# Shaping a nanobody interface by substitution

The starting design is a 126-residue nanobody directed at a bacterial large polyvalent protein-associated domain-containing protein.

Target sequence: MDDILNKDERFRYMLLDRMRTDCEYYLGNGGRNARELWAGDEQLQIEYMVALYNSFDEDSKPQWLTLDEIYEFKELMCDNSYK

Starting nanobody: QVQLQESGGGLVQAGGSLTLSCAVSGLNIRRIRMGWFRQAPGKEREFVAAIMGVRDRTYYTDSVKGRFTISRDNAKNTVFLQMNSLKPEDTAVYYCAAASYRLRGYGISLSEVQYWGQGTQVTVSS

Backbone model:
């Protein structure tokens, strides 16, 4: 965790975007296979994404992802009622 | 095998109401985009309504807003289209459609549909 949060801002944007893309693939055509996720695990993926999102100041938050959208991923990926 | 089976079509007077159902097997409708399309004779199949996401976000084509309501019963794995204030121009074959999940989207394009139902005829008489 701390290793990725210590990276520069450009790296953290790129990683968060990669993880967002991984979640969409996982839920779409990726067959809900955890190996498609950067973190390799549904719960851990969400934990990293929340940490990365919160690592940005309010005026630097990405416009292509919101915290509510990360929590939608959490419900779809981690809650058994959606599996 | 994924199957989408529509029911509830029929003949109805203008101003009337009708409820369409789409029973789905082989997919969990909670995880995907579900929607309705319609095709009038001699016209292209057009988007009507979609429902998606954990908060049941809904989207409607302009001509049906305020008259049609899409909903789903996740326990029965069934999608509904409540059609009120029906007009002769609503006459069409109505198709249930399924498309893969997307985080952001305001409906379903024809190219995104992975599974279609067989269709159910709705006829609105004047």
């Amino acid at each position: 965790m701390d290793d990725i949060l210590n990276k520069d801002e450009r790296f953290r944007y790129m990683l968060l975007d990669r993880m967002r893309t991984d979640c969409e693939y996982y839920l779409g055509n990726g067959g809900r296979n955890a190996r498609e996720l950067w973190a390799g695990d549904e719960q851990l993926q969400i934990e990293y994404m929340v940490a990365l999102y919160n690592s940005f100041d309010e005026d630097s938050k990405p416009q292509w992802l919101t915290l509510d959208e990360i929590y939608e991923f959490k419900e779809l990926m981690c809650d058994n009622s959606y599996k | 095998q994924v199957q989408l089976q529509e029911s509830g079509g029929g003949l109805v007077q203008a101003g009337g109401s009708l409820t369409l159902s789409c029973a789905v097997s082989g997919l969990n409708i909670r995880r995907i985009r579900m929607g309705w399309f319609r095709q009038a004779p001699g016209k292209e199949r057009e988007f009507v309504a979609a429902i998606m996401g954990v908060r049941d976000r809904t989207y409607y084509t302009d001509s049906v807003k305020g008259r049609f309501t899409i909903s789903r019963d996740n326990a029965k794995n069934t999608v509904f289209l409540q059609m009120n204030s029906l007009k002769p121009e609503d006459t069409a074959v109505y198709y249930c459609a399924a498309a893969s999940y997307r985080l952001r989207g305001y409906g379903i394009s024809l190219s995104e549909v992975q599974y279609w139902g067989q269709g159910t005829q709705v006829t609105v008489s004047s």

Numbering runs sequentially along each chain and follows no antibody scheme. All structures and binding outcomes here are computed predictions, with no measurements behind them.

The nanobody sits against a largely acidic, helical surface and its neighbouring loops. In CDR1, R30 and R31 lie against target Y82, with R31 close to the like charge of target R32. In CDR2, V54 rests on target E72, E75, L76 and Y82, and R57 forms a salt bridge with E72. In CDR3, Y101 covers target L27 and L76, L103 lies among target E24, E69 and F73, and R104 pairs with target E69 beside W64.

Each trial is compared with the reference, the best design up to that point. Substitutions are always in the nanobody.

## Trial 1: R104Y

For R104Y, the predicted outcome is a large loss of affinity. In the reference, this CDR3 arginine lies along target W64 and forms a salt bridge with E69. Tyrosine has no positive charge to offer the carboxylate, a plausible cause, although the variant cannot be placed reliably enough to inspect its contacts.

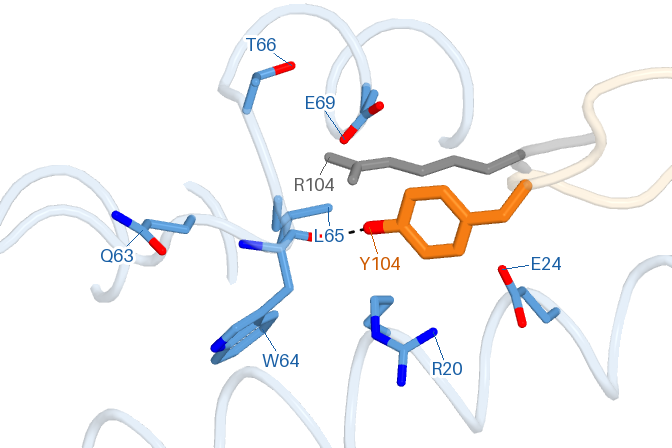
R104Y near target W64 and E69, with the old side chain gray, the new one orange and target residues blue. Throughout, dashed lines are the polar contacts of just the one model drawn; the discussion ignores those that don't recur across predictions.

## Trial 2: S100P

Against the reference, S100P likely wins on binding. Serine only grazes target G28 and N29, whereas the proline ring settles against both. Proline restricts the backbone, so it may also steady CDR3. In CDR1, R31 gains a hydrogen bond to the backbone of target Y82, and R30 loses one to that of S81. S100P is carried forward.

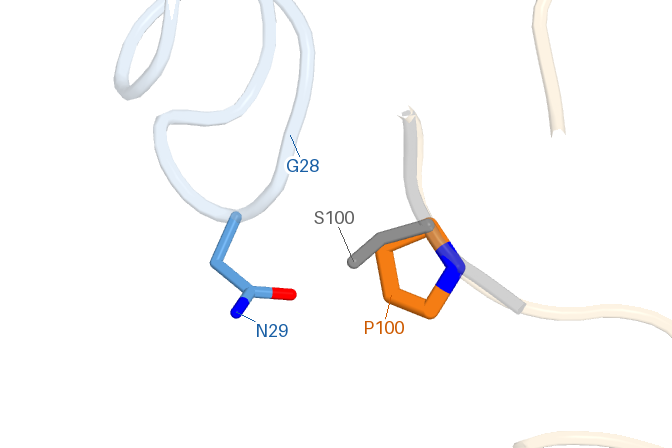
S100P beside target G28 and N29.

## Trial 3: V54T

Introduced into the reference, V54T is predicted to tighten binding. Threonine resembles valine in shape but replaces a methyl group with a hydroxyl. It keeps the contacts with target L76 and Y82, adds a hydrogen bond to E75, and bonds through the backbone to E72. A partly polar side chain appears to suit this border between acidic and hydrophobic surface. The variant becomes the reference.

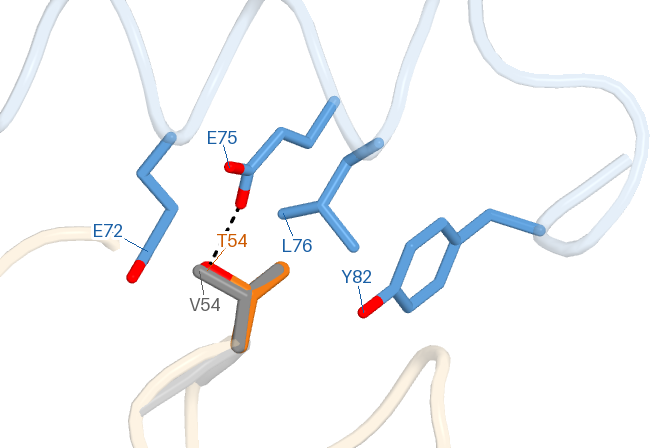
V54T among target E72, E75, L76 and Y82.

## Trial 4: R30A, R31I, R55G and Y101E

This variant shows greatly reduced binding in the prediction, and its placement is uncertain. It removes the arginines lying against target Y82 and the salt bridge from R55 to target E75. It also puts a carboxylate where Y101 meets target L27, L76 and the acidic E72. Any of these could hurt, and the trial cannot separate them.

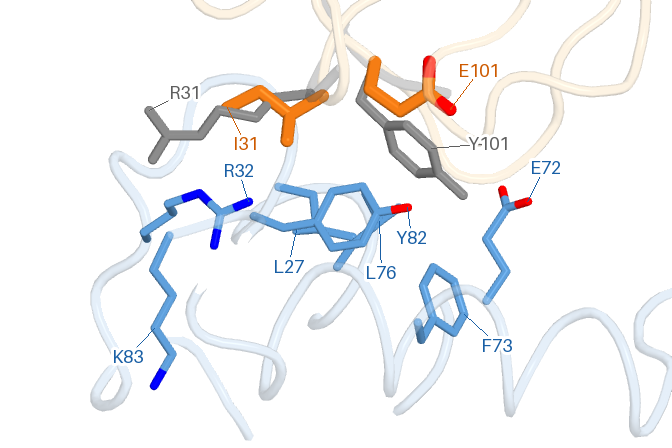
Y101E and R31I, laid onto the earlier design's pose, with target L27, R32, E72, L76 and Y82.

## Trial 5: R31K, T54V, R55N and R104H

With these substitutions, modelled binding gets worse. K31 keeps a positive charge near target R32, V54 gives up threonine's hydrogen bonds, and N55 loses the salt bridge to target E75. H104 hydrogen-bonds to target E69 but lacks arginine's salt bridge and its contacts with Q63 and W64. Trial 3 suggests that the return to valine explains at least part of the loss.

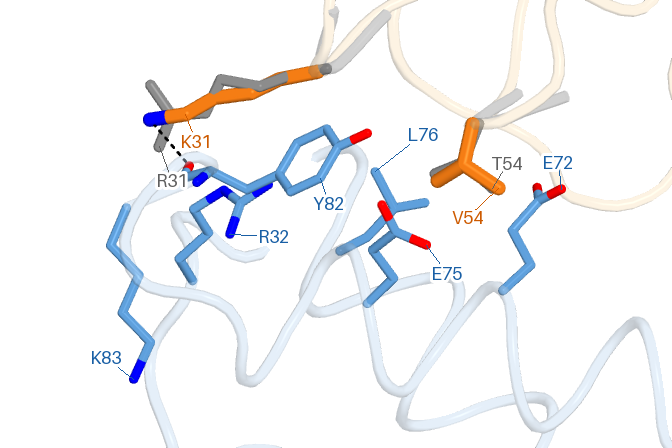
T54V and R31K with target R32, E72, E75, L76 and Y82.

## Trial 6: R31T, I32S, L103F and G107E

For this combination, the predicted outcome is a gain of affinity. T31 still touches target Y82 but removes the positive charge beside target R32. F103 keeps leucine's contacts with target R20, E24, E69 and F73 and extends to L65. Nanobody positions 32 and 107 make no lasting contact before or after.

Elsewhere, R55 and R57 gain salt bridges to target D68, while Y101 loses its hydrogen bond to target E72. Charge relief and fuller packing are both plausible contributors, but this trial isolates neither. All four substitutions are carried forward.

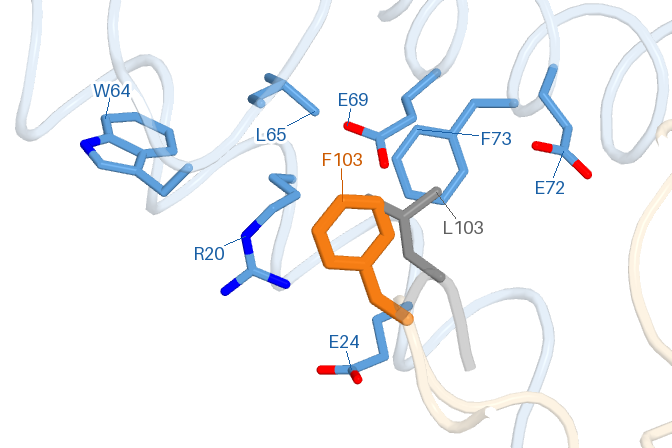
L103F among target R20, E24, L65, E69 and F73.

## Trial 7: R30L

Against the reference, R30L likely ties on binding. Arginine hydrogen-bonds to target S81 and Y82 and lies against both, while leucine keeps only nonpolar contact with Y82. Those hydrogen bonds seem to add little net benefit, perhaps because water competes for them. The reference is unchanged.

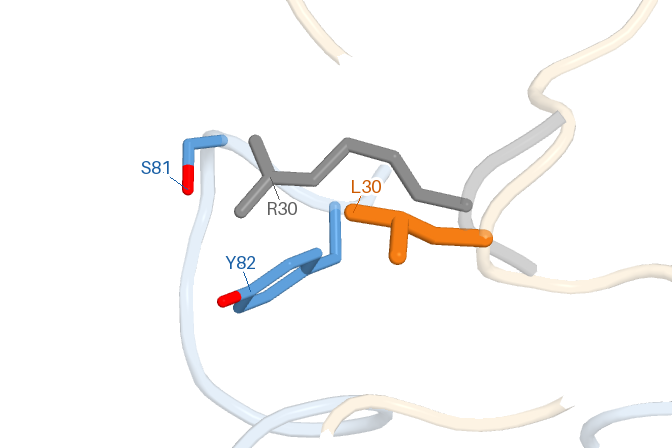
R30L beside target S81 and Y82.

## Trial 8: N28T, P100K, R102S and F103L

Together, these substitutions are predicted to loosen binding severely, and no dependable pose emerges. Nanobody N28 and R102 make only glancing contacts in the reference, but P100 rests on target G28 and F103 reaches target L65. Losing the proline is a reasonable suspect after trial 2, though the blame cannot be assigned to one change.

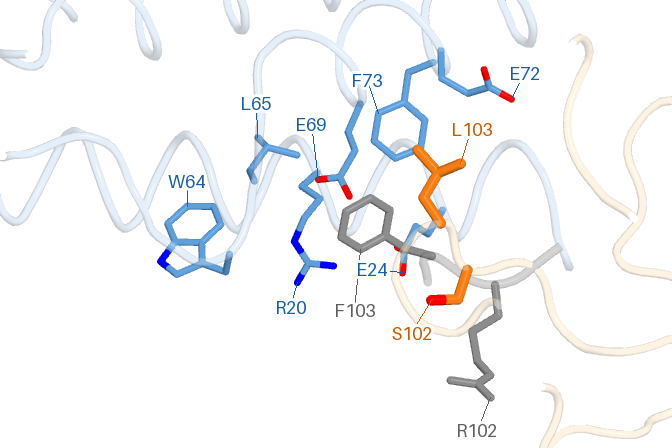
F103L and R102S with target R20, E24, L65, E69 and F73.

## Trial 9: R102Y

The R102Y variant shows sharply reduced binding in the model and has no reliable placement. R102 only brushes target E24, so direct contacts do not explain the result. Its charge may complement the acidic surface from a distance, or it may support the shape of CDR3.

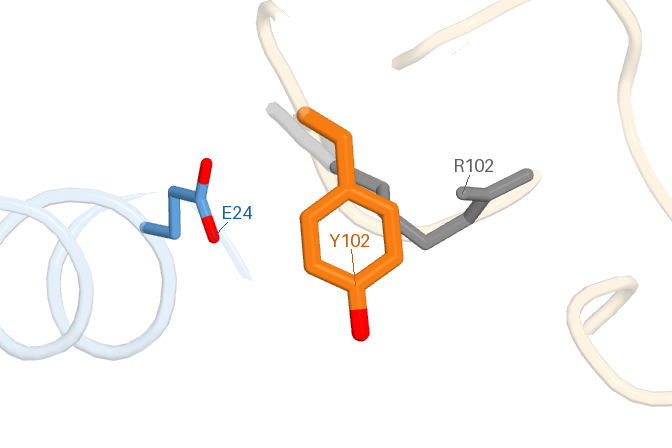
R102Y near target E24.

## Trial 10: R104T

With R104T, predicted binding gets much worse, and the pose is again uncertain. The reference arginine lies along target W64, hydrogen-bonds to its backbone and pairs with E69. Threonine is short and neutral, so it probably can do little of this work.

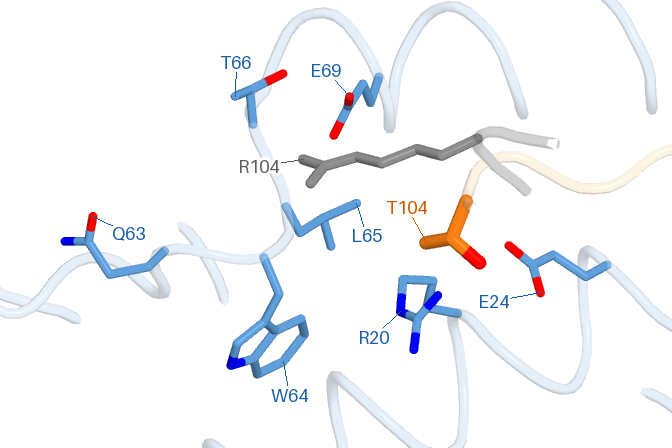
R104T near target W64 and E69.

## Trial 11: G53K

For G53K, the predicted outcome is a large loss of affinity. This CDR2 glycine just reaches target E72, and a lysine might seem a natural partner for the acid. Yet the variant cannot be placed with confidence. There may be no room for a side chain, or the loop may need a backbone conformation that favors glycine.

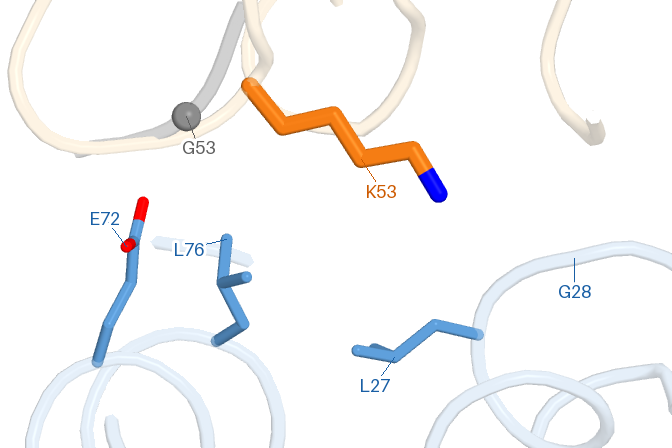
G53K, laid onto the earlier design's pose, with target L27, G28, E72 and L76.

## Trial 12: R30M, T31Y, G53E and T54L

Against the reference, this variant likely loses heavily on binding, and its pose is unresolved. M30 and Y31 alter the surface facing target Y82, L54 removes the hydroxyl serving target E72 and E75, and E53 brings a negative charge toward E72. The result fits a need for glycine at nanobody position 53, but the accompanying changes prevent a firm conclusion.

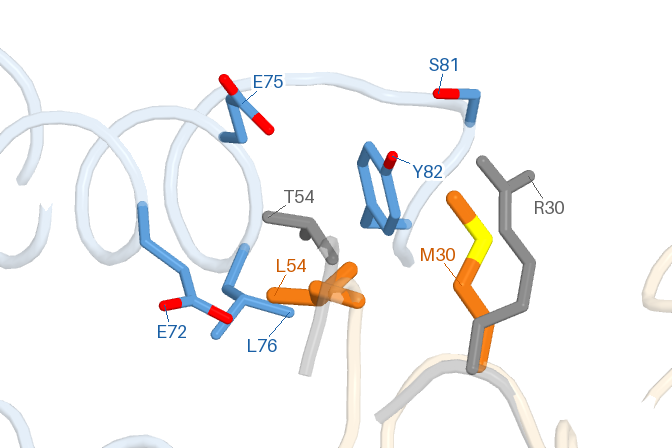
T54L and R30M, laid onto the earlier design's pose, with target E72, E75, L76, S81 and Y82.

## Trial 13: R55Q

Introduced into the reference, R55Q is predicted to preserve binding. Arginine forms salt bridges with target D68 and E75, whereas glutamine only skims E72. R57 also loses its bridge to target D68. Such ion pairs may repay little more than the cost of shedding water, so a salt bridge in a model need not be an important one. The reference keeps R55.

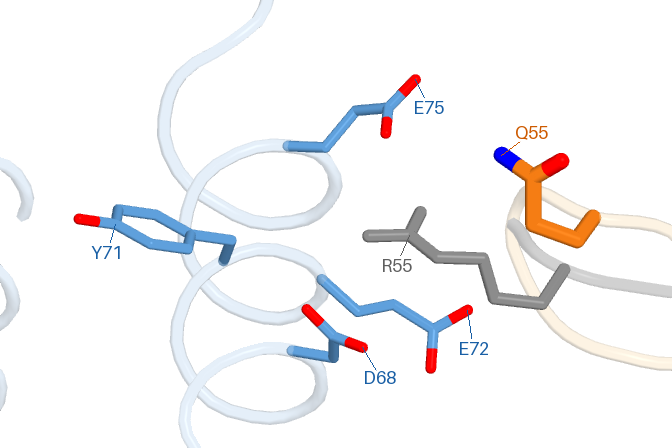
R55Q near target D68, E72 and E75.

## Trial 14: Y101I

The Y101I variant shows greatly reduced binding in the prediction. Tyrosine spans target E24, L27, F73 and L76, while isoleucine reaches only L27. Its CDR3 neighbours suffer too: P100 leaves target G28, and F103 leaves target R20 and E24. Hydrophobicity alone seems insufficient here, and the broad ring probably helps seat the whole loop.

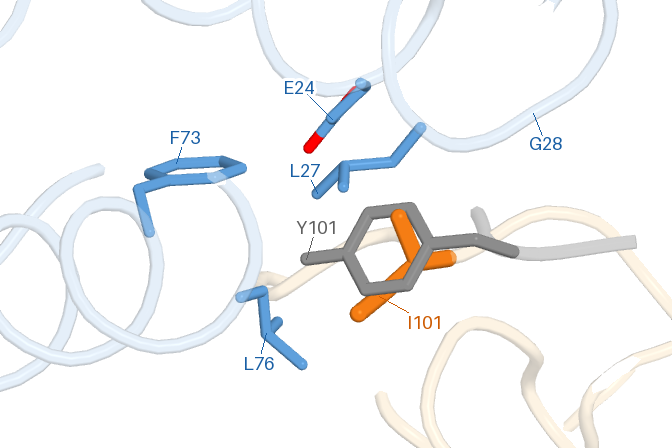
Y101I among target E24, L27, F73 and L76.

## Trial 15: R104Y

When R104Y is tried in the present reference, modelled binding gets much worse, as in trial 1. This time the contacts can be read. Tyrosine lies against target R20, abandoning W64 and the salt bridge to E69. Together with the threonine result, and in keeping with the histidine-containing variant, this suggests that the site needs arginine's reach and charge.

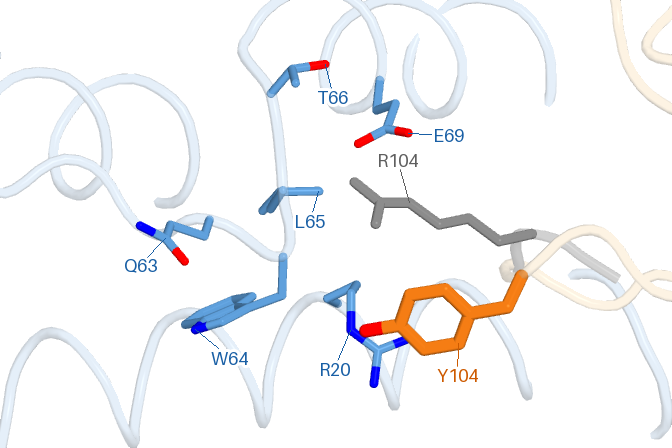
R104Y with target R20, W64 and E69.

## Trial 16: T54I

For T54I, the predicted outcome is a loss of affinity. Isoleucine keeps the backbone hydrogen bond to target E72 and still touches E75 and L76. It loses the side-chain hydrogen bonds to E72 and E75, along with the Y82 contact. Valine and isoleucine are both branched like threonine, yet both fare worse, which points to the hydroxyl as the useful feature.

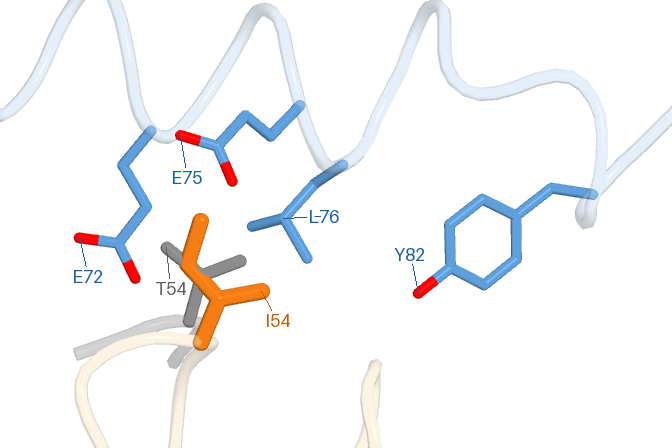
T54I among target E72, E75, L76 and Y82.

## Trial 17: F103L

Against the reference, F103L likely loses on binding. Leucine retains the backbone hydrogen bond to target E24 and most of the packing, but falls short of L65. The salt bridges from R55 and R57 to target D68 also disappear, although Y101 regains its hydrogen bond to target E72. This reversal isolates one substitution from trial 6 and supports a contribution from phenylalanine, probably through filling the site more completely.

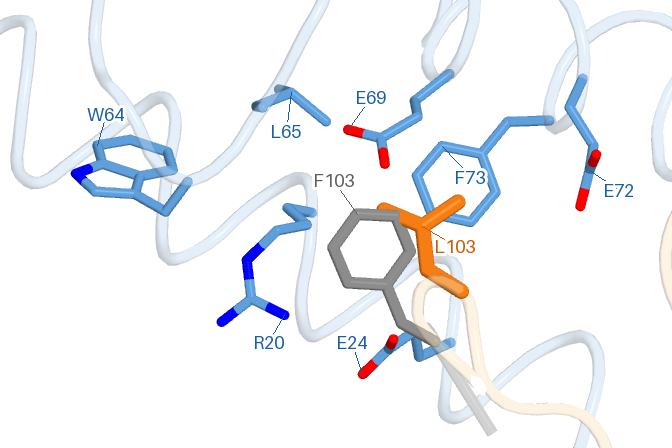
F103L among target R20, E24, L65, E69 and F73.

## Trial 18: R30Y

Introduced into the reference, R30Y is predicted to tighten binding. Like leucine in trial 7, tyrosine gives up arginine's hydrogen bonds and keeps contact with target Y82. Since leucine only tied, an aromatic ring may be the better match for the target's own ring. Nanobody N28 also comes to rest against Y82, and R55 gains a backbone hydrogen bond to target E72. R30Y is carried forward.

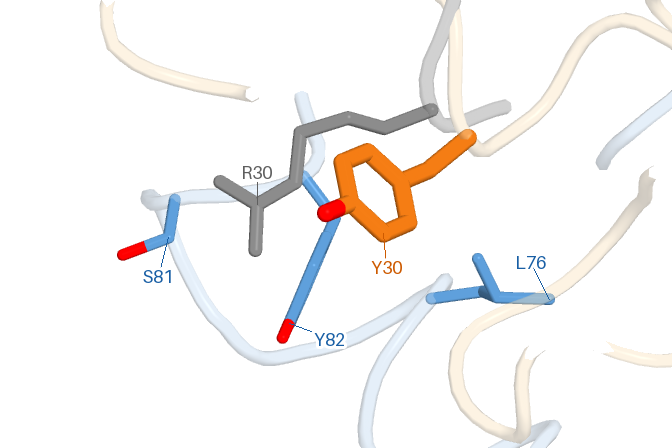
R30Y near target L76, S81 and Y82.

## The final design

The trial 18 variant is the best overall. It carries R30Y, R31T, I32S, V54T, S100P, L103F and G107E. Its interface is modelled with confidence, and its predicted binding is far better than that of the starting design.

Final nanobody: QVQLQESGGGLVQAGGSLTLSCAVSGLNIYTSRMGWFRQAPGKEREFVAAIMGTRDRTYYTDSVKGRFTISRDNAKNTVFLQMNSLKPEDTAVYYCAAAPYRFRGYEISLSEVQYWGQGTQVTVSS

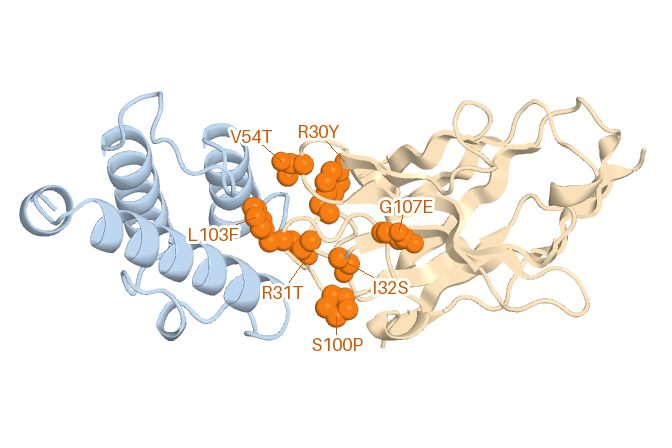
The final complex, with the target pale blue, the nanobody pale orange and side chains that differ from the start as orange spheres.

## What this target wants from a binder

The predictions favor an interface built around CDR3. They call for a broad aromatic ring at Y101 over target L27, F73 and L76, another at F103 reaching target L65, and a long, positive side chain at R104 to engage target W64 and E69. Proline is preferred to serine at position 100, beside target G28.

In the other loops, they favor a small hydroxyl-bearing residue at position 54, next to target E72 and E75, and tyrosine at position 30 against target Y82. Position 55 tolerates glutamine. A neutral residue at position 31 avoids like charge near target R32, but its benefit is never isolated, nor is any from I32S or G107E.

The predictions argue against aliphatic replacements at nanobody positions 54, 101 and 103, and against neutral ones at 104. They also favor leaving G53 and R102 in place: both make little contact with the target, yet the single substitution tried at each brings a large predicted loss.